# Fitting a minibinder to a PilZ domain-containing protein

How can a helical binder cover a surface where charged side chains lie beside nonpolar ones? Burying nonpolar groups is generally favorable, but a charge or backbone amide that loses its water needs a new partner. The target here, a PilZ domain-containing protein from Sphingomonadaceae, poses this problem across a site made mostly of strands and loops.

Target sequence: MRVLRYSAHQRFAVRRKATIHHEGRRIGSGLLVELSQEGCRIGCLSDAGQSNVLALEISDQVVIKIDGAPPIEGRVRWTEGGILGVRLTHAFHRAELDSLIRTCRGEFDETEAREYGT

Starting binder, 92 residues: SLRSRLLRELEESKEEVFRKFADISEKDRQRAQDIFTMALYVVEEVMDDLPEFFKKLENIKNMVVKVVSNPEVAKELLEITDSVIRRVKESQ

The two are predicted to dock like this:
């Protein structure tokens, strides 16, 4: 019997407003609540987002847009309980994920920059 | 302030839920994490718009009922969310 095991990628809790786009149209907004190298989850969907996200099918393409970051391209992995699970089209490199987490948490690497300034 | 106290209490409740229910499924753990993240956001960012605040908290309660499999975890999450709703209503 083969057992498919989900790869253990570290998942990061975040909290950032996001818009959800499908076929070039904004279908709703929500809260990005989790990031990993291979996926993300969006909750707190707007009223329109709840209806439109429930109409999405597995593998439908979506784009998640976050202020201050490049668009996140992926496909619907699941929808459950008003949460959208997304599998990224291309997994993040570690540095890309780290930068995106800092953006989504409002963190900046100011300490390293300041050490040489004074 | 009421917001600052609610945020602190939500963080403490999150830590206690994960301590109390350390053996729950990975799915329920992820759901509880998502629920706390959303509740914290709603208290921090939405509480100034009370109609929207209460609407989003009720949506969170509906989510708990639908996605959390362990009934004791679900009960605890619902009680925490209801306490937030009640305290804000009583402060009006």

Every complex described here is a computer model, so both structures and outcomes are predicted rather than measured. In each round, a script makes one or more substitutions in the best binder so far, called the reference. Residues belong to the binder unless marked as the target's.

## Helix 2 and its polar and nonpolar partners

Q: In round 1, what comes of glutamate in place of Gln30?

A: Predicted binding is essentially unchanged, and the reference stays. Gln30, on helix 2, hydrogen-bonds to target Arg11 and rests against it. Glutamate forms salt bridges with target Arg11 and Arg41 but also approaches the negative target Glu34, so attraction and repulsion may roughly cancel.

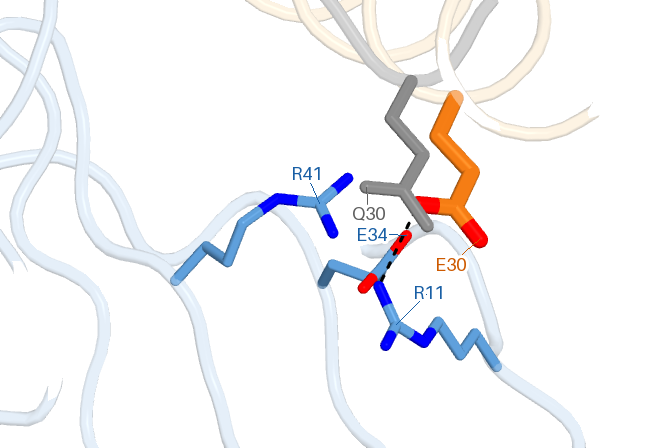
Glutamate in place of Gln30, with the old side chain gray, the new one orange, and target Arg11, Glu34 and Arg41 blue. In every panel, a dashed line is a polar contact in that particular model; the discussion ignores those that don't recur across predictions.

Q: Round 2 puts glutamine in place of Tyr41, aspartate in place of Glu44 and leucine in place of Met63. What follows?

A: The calculation strongly disfavors this set. In the reference, Tyr41 lies against target Arg15, Lys17, Leu31 and Cys44, Glu44 pairs with target Arg15, and Met63 on helix 3 touches target Ile83. The variant cannot be placed reliably. Shorter side chains may fail to reach these partners, but no single substitution can be blamed.

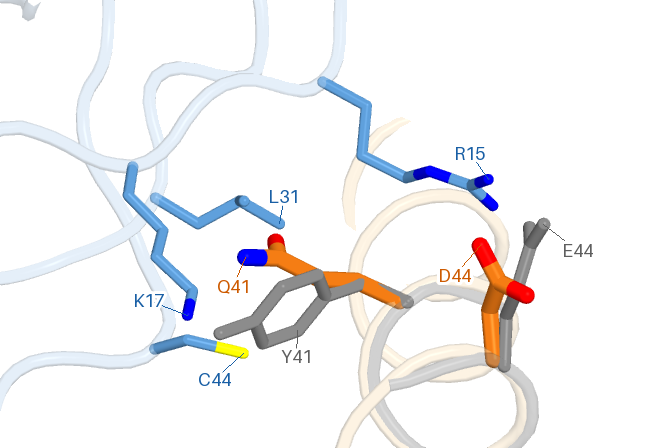
Glutamine in place of Tyr41 and aspartate in place of Glu44, overlaid on the reference pose with target Arg15, Lys17, Leu31 and Cys44.

Q: How does glutamine in place of Thr37 fare in round 3?

A: It is predicted to boost binding and is carried into the new reference. Threonine touches target Arg15 and Val33. Glutamine keeps both, reaches target Ala13 and hydrogen-bonds to the backbone of target Val14. Its longer reach and amide tip probably suit this loop's available backbone. Nearby, Leu40 takes over from Tyr41 against target Arg15.

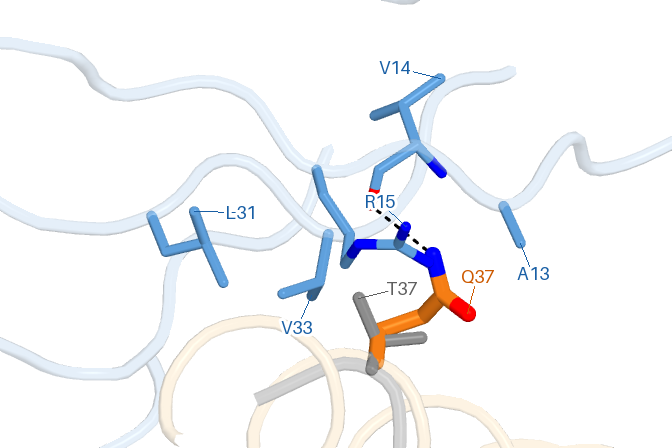
Glutamine in place of Thr37, with target Ala13, Val14, Arg15, Leu31 and Val33.

Q: What happens in round 4, with glutamine in place of Asp34, asparagine in place of Met38 and tyrosine in place of Met63?

A: The variant is expected to be a much weaker binder. Asp34 ordinarily forms a salt bridge with target Arg41, Met38 covers target Gly43 and Cys44, and Met63 meets target Gly81 and Ile83. No trustworthy pose emerges, so lost charge, lost nonpolar surface and added bulk all remain possible causes.

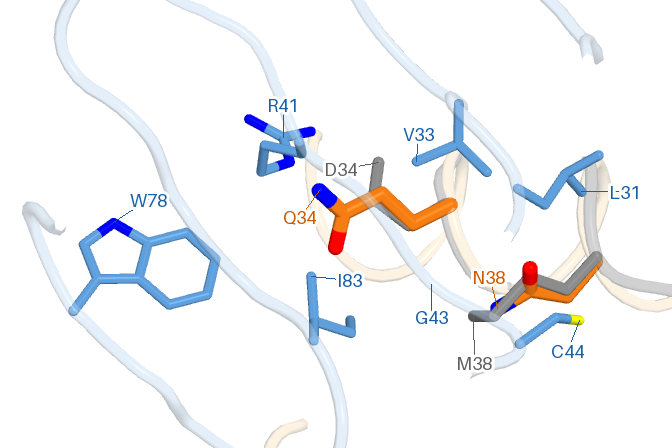
Asparagine in place of Met38 and glutamine in place of Asp34, overlaid on the reference pose with target Leu31, Val33, Arg41, Gly43, Cys44, Trp78 and Ile83.

## Around target Leu45 and the Arg15 loop

Q: Round 5 brings leucine in place of Met47, serine in place of Lys55 and methionine in place of Lys56. What is the result?

A: The calculation strongly favors the trio, and this design becomes the reference. On helix 3, Lys56 only grazes target Cys44 and Leu45, whereas methionine settles against that leucine. Met38 and Tyr41 join it there, and Met38 also gains target Leu31.

Some contacts go: Ser55 gives up lysine's salt bridge with target Asp47, Met38 leaves target Cys44, and Met63 leaves target Ile83. Loop position 47 has no lasting target contact either way. A nonpolar cluster around target Leu45 plausibly outweighs the losses, though no substitution is tested alone.

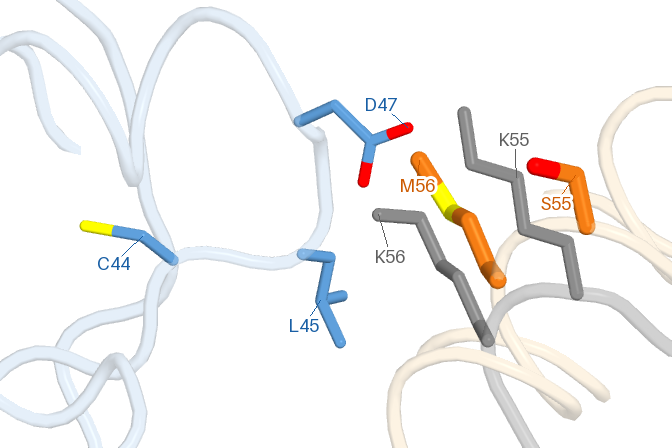
Methionine in place of Lys56 and serine in place of Lys55, with target Cys44, Leu45 and Asp47.

Q: What do glutamate in place of Tyr41, glycine in place of Glu44 and glutamate in place of Lys66 do in round 6?

A: Together they are predicted to diminish binding. The salt bridge to target Arg15 moves from position 44 to 41, which keeps target Leu31 but loses target Leu45. Position 66 still touches target Gly81, and Asn59 gains target Gln50. Thinning the nonpolar cluster may be part of the cost.

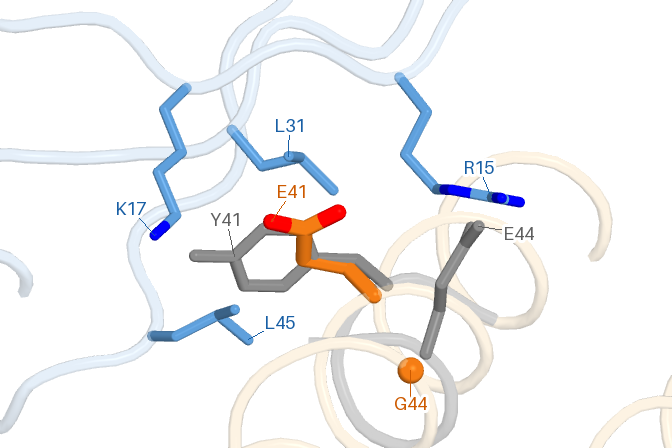
Glutamate in place of Tyr41 and glycine in place of Glu44, with target Arg15, Lys17, Leu31 and Leu45.

Q: Round 7 tests arginine in place of Gln33, phenylalanine in place of Met56 and asparagine in place of Lys66. How does it compare?

A: A weaker binder is expected. Phenylalanine keeps target Leu45 and adds target Ser46, and Val42 also reaches that leucine. However, positions 33 and 66 now merely brush their respective partners, target Ala13 and Gly81, and Gln30 loses the hydrogen bond it makes to target Arg41 in the reference. These losses may outweigh the added packing.

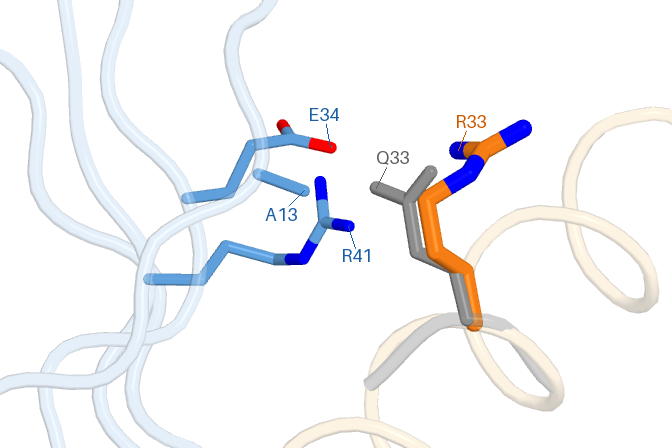
Arginine in place of Gln33, with target Ala13, Glu34 and Arg41.

## The target's Trp78 to Ile83 turn and the wider site

Q: In round 8, what is the effect of histidine in place of Val67?

A: It is predicted to diminish binding sharply. Valine, on helix 3, nestles against target Glu80, Gly81 and Ile83, while histidine retains only the glycine. On helix 2, Arg31 comes away from target Trp78 and Gln30 loses its hydrogen bond to target Arg41. The larger, polar ring may disturb how both helices sit.

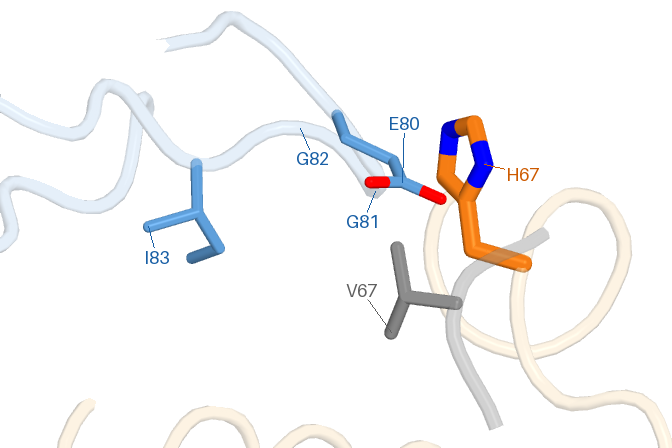
Histidine in place of Val67, with target Glu80, Gly81, Gly82 and Ile83.

Q: Round 9 combines serine in place of Gln37, asparagine in place of Asp49 and glutamine in place of Met56. What happens?

A: The combination is heavily disfavored by the calculation. In the reference, Gln37 bonds to the backbone of target Val14, Met56 covers target Leu45, and loop residue Asp49 has no persistent target partner. The variant's pose is uncertain, so shorter reach at 37 and greater polarity at 56 are only likely explanations.

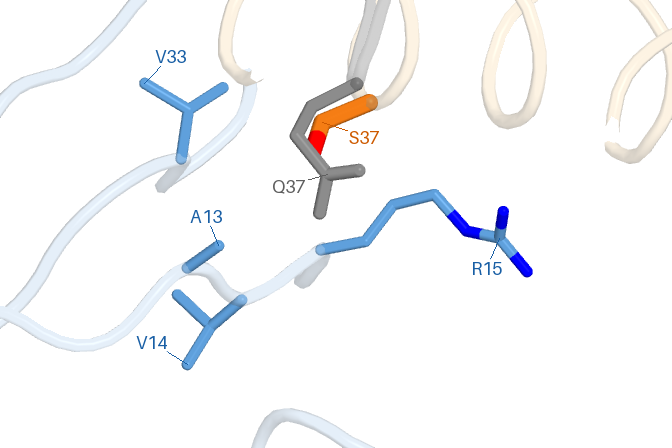
Serine in place of Gln37, with target Ala13, Val14, Arg15 and Val33.

Q: What does tyrosine in place of Arg31 do in round 10?

A: The calculation has no clear preference, so arginine stays. Arg31 leans on target Trp78 and pairs with target Glu80, but lies near the positive target Arg41. Tyrosine contacts target Trp78, Glu80 and Ile83. Extra packing and relief from repulsion may offset the lost salt bridge.

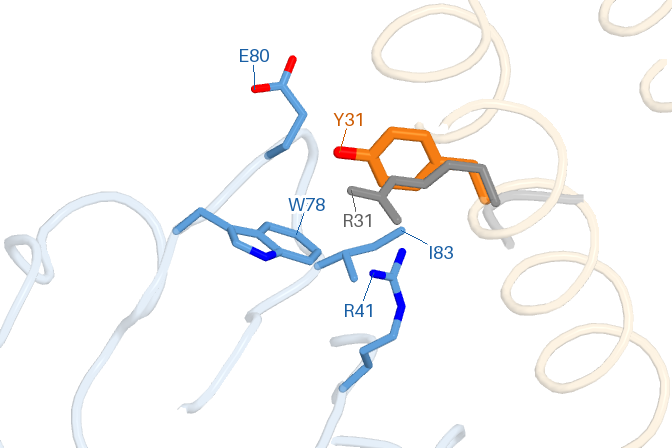
Tyrosine in place of Arg31, with target Arg41, Trp78, Glu80 and Ile83.

Q: How does arginine in place of Val67 fare in round 11?

A: A far weaker binder is expected. Arginine keeps valine's contacts with target Gly81 and Ile83 and hydrogen-bonds to the backbone of target Glu80. Although Gln37 and Met38 gain some packing, Lys27 loses its salt bridge to target Glu80 and Arg31 leaves target Trp78. As with histidine, a large polar group here seems to unsettle other contacts.

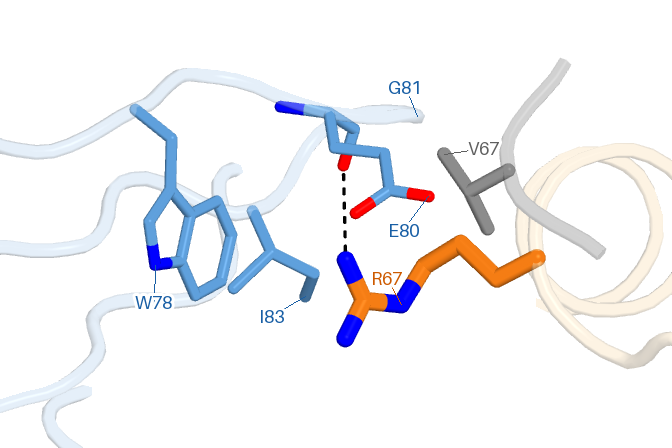
Arginine in place of Val67, with target Trp78, Glu80, Gly81 and Ile83.

Q: Round 12 puts histidine in place of Leu40, arginine in place of Met56 and lysine in place of Met63. What follows?

A: Binding is predicted to diminish greatly. The original side chains rest on target Arg15, Leu45 and Cys44, respectively, and the variant finds no dependable pose. Burying charges where methionines sat could be costly, though the individual effects cannot be separated.

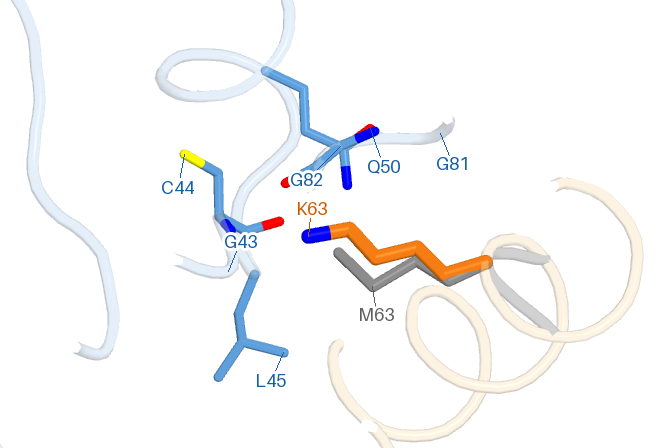
Lysine in place of Met63, overlaid on the reference pose with target Gly43, Cys44, Leu45, Gln50, Gly81 and Gly82.

Q: In round 13, what comes of glycine in place of Lys66?

A: It is disfavored by the calculation. The contact with target Gly81 disappears, as does the hydrogen bond from Gln30 to target Arg41. Lost packing is a plausible cause, and glycine's flexibility may also loosen helix 3.

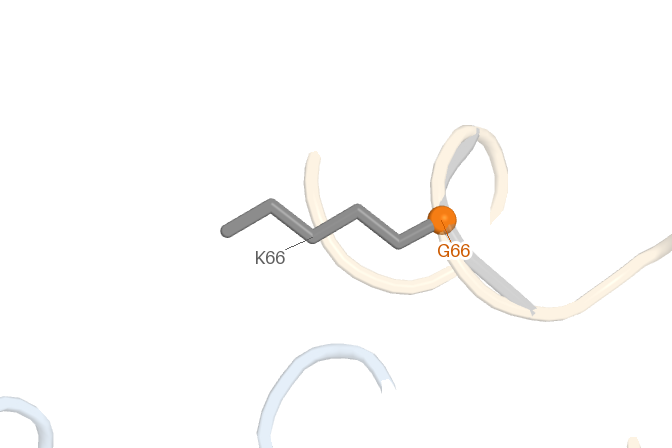
Glycine in place of Lys66, with the old binder laid onto the new pose and no target residue near enough to draw.

## Target Arg41 and the flanking loops

Q: Round 14 tests proline in place of Ala22, glutamate in place of Gln30 and serine in place of Gln37. What is the result?

A: This design is expected to be a weaker binder. Loop position 22 makes no stable target contact before or after. Glu30 again pairs with target Arg11 and Arg41 while lying near target Glu34. Ser37 lacks the hydrogen bond to target Val14 and only skims the surface. Since Glu30 alone makes little difference in round 1, serine is a reasonable suspect, but proline may contribute.

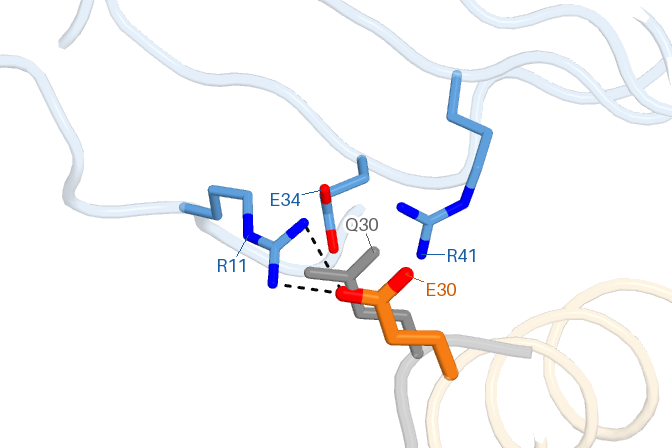
Glutamate in place of Gln30, with target Arg11, Glu34 and Arg41.

Q: What happens in round 15, with leucine in place of Gln33, glycine in place of Gln37 and histidine in place of Val67?

A: The calculation strongly disfavors them. Position 33 loses target Ala13, and position 37 loses its bond to target Val14. Histidine this time keeps valine's partners and hydrogen-bonds to the backbone of target Glu80 and Gly81, yet Lys27, Gln30 and Arg31 each lose an interaction. The new bonds apparently cannot make up for the losses along helix 2.

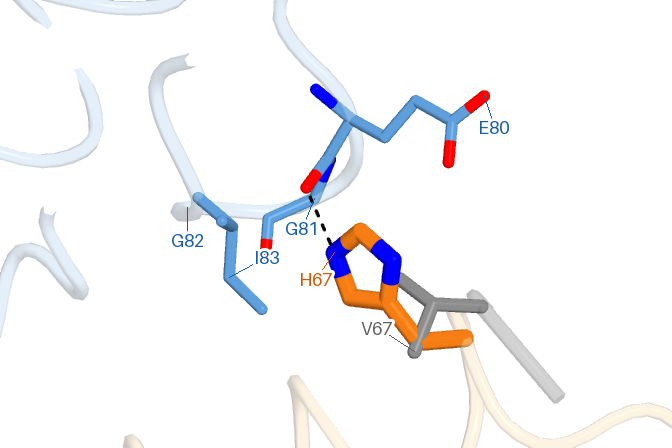
Histidine in place of Val67, with target Glu80, Gly81, Gly82 and Ile83.

Q: What does glutamate in place of Asp34 do in round 16?

A: It is predicted to diminish binding greatly. Both acids touch target Val33, pair with target Arg41 and sit near the target's own Glu34, so the contacts do not explain the result. The extra methylene may simply be hard to accommodate.

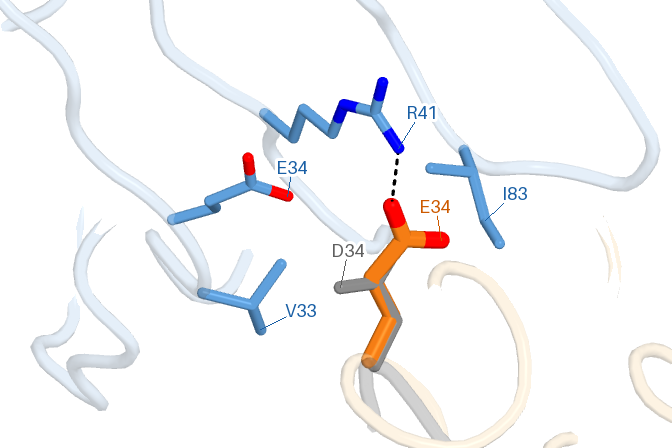
Glutamate in place of Asp34, with target Val33, Glu34, Arg41 and Ile83.

## The whole interface

The best design is the one from round 5, expected to be a much stronger binder than the start. It carries glutamine in place of Thr37, leucine in place of Met47, serine in place of Lys55 and methionine in place of Lys56.

Final sequence: SLRSRLLRELEESKEEVFRKFADISEKDRQRAQDIFQMALYVVEEVLDDLPEFFSMLENIKNMVVKVVSNPEVAKELLEITDSVIRRVKESQ

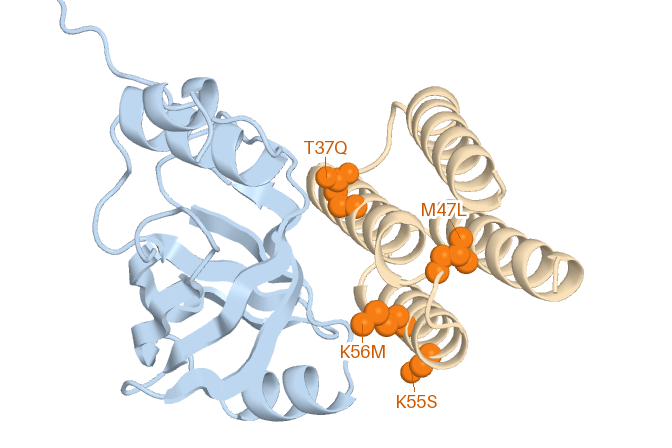
The final complex, with the target pale blue, the binder pale orange and the side chains that differ from the start as orange spheres.

On helix 2, the predictions favor polar side chains of particular lengths: glutamine at 37 to reach the backbone of target Val14, and aspartate at 34 to meet target Arg41. Positions 30 and 31 are more tolerant, accepting glutamate and tyrosine, respectively. Salt bridges from Lys27 to target Glu80 and from Glu44 to target Arg15 flank this stretch, though neither position is tested alone.

Around target Leu45, the favored design gathers the largely nonpolar Met38, Tyr41, Met56 and Ile60. Beside them, Met63 covers target Cys44, and Asn59 hydrogen-bonds to target Asp47 and the backbone of target Leu45. At the turn around target Gly81, the predictions prefer compact, nonpolar Val67, with Lys66 alongside.

They argue against large polar residues at 67, a longer acid at 34 and glycine at 66. On the less direct evidence of combined substitutions, they also discourage very short side chains at 37 and polar or charged replacements in the nonpolar cluster.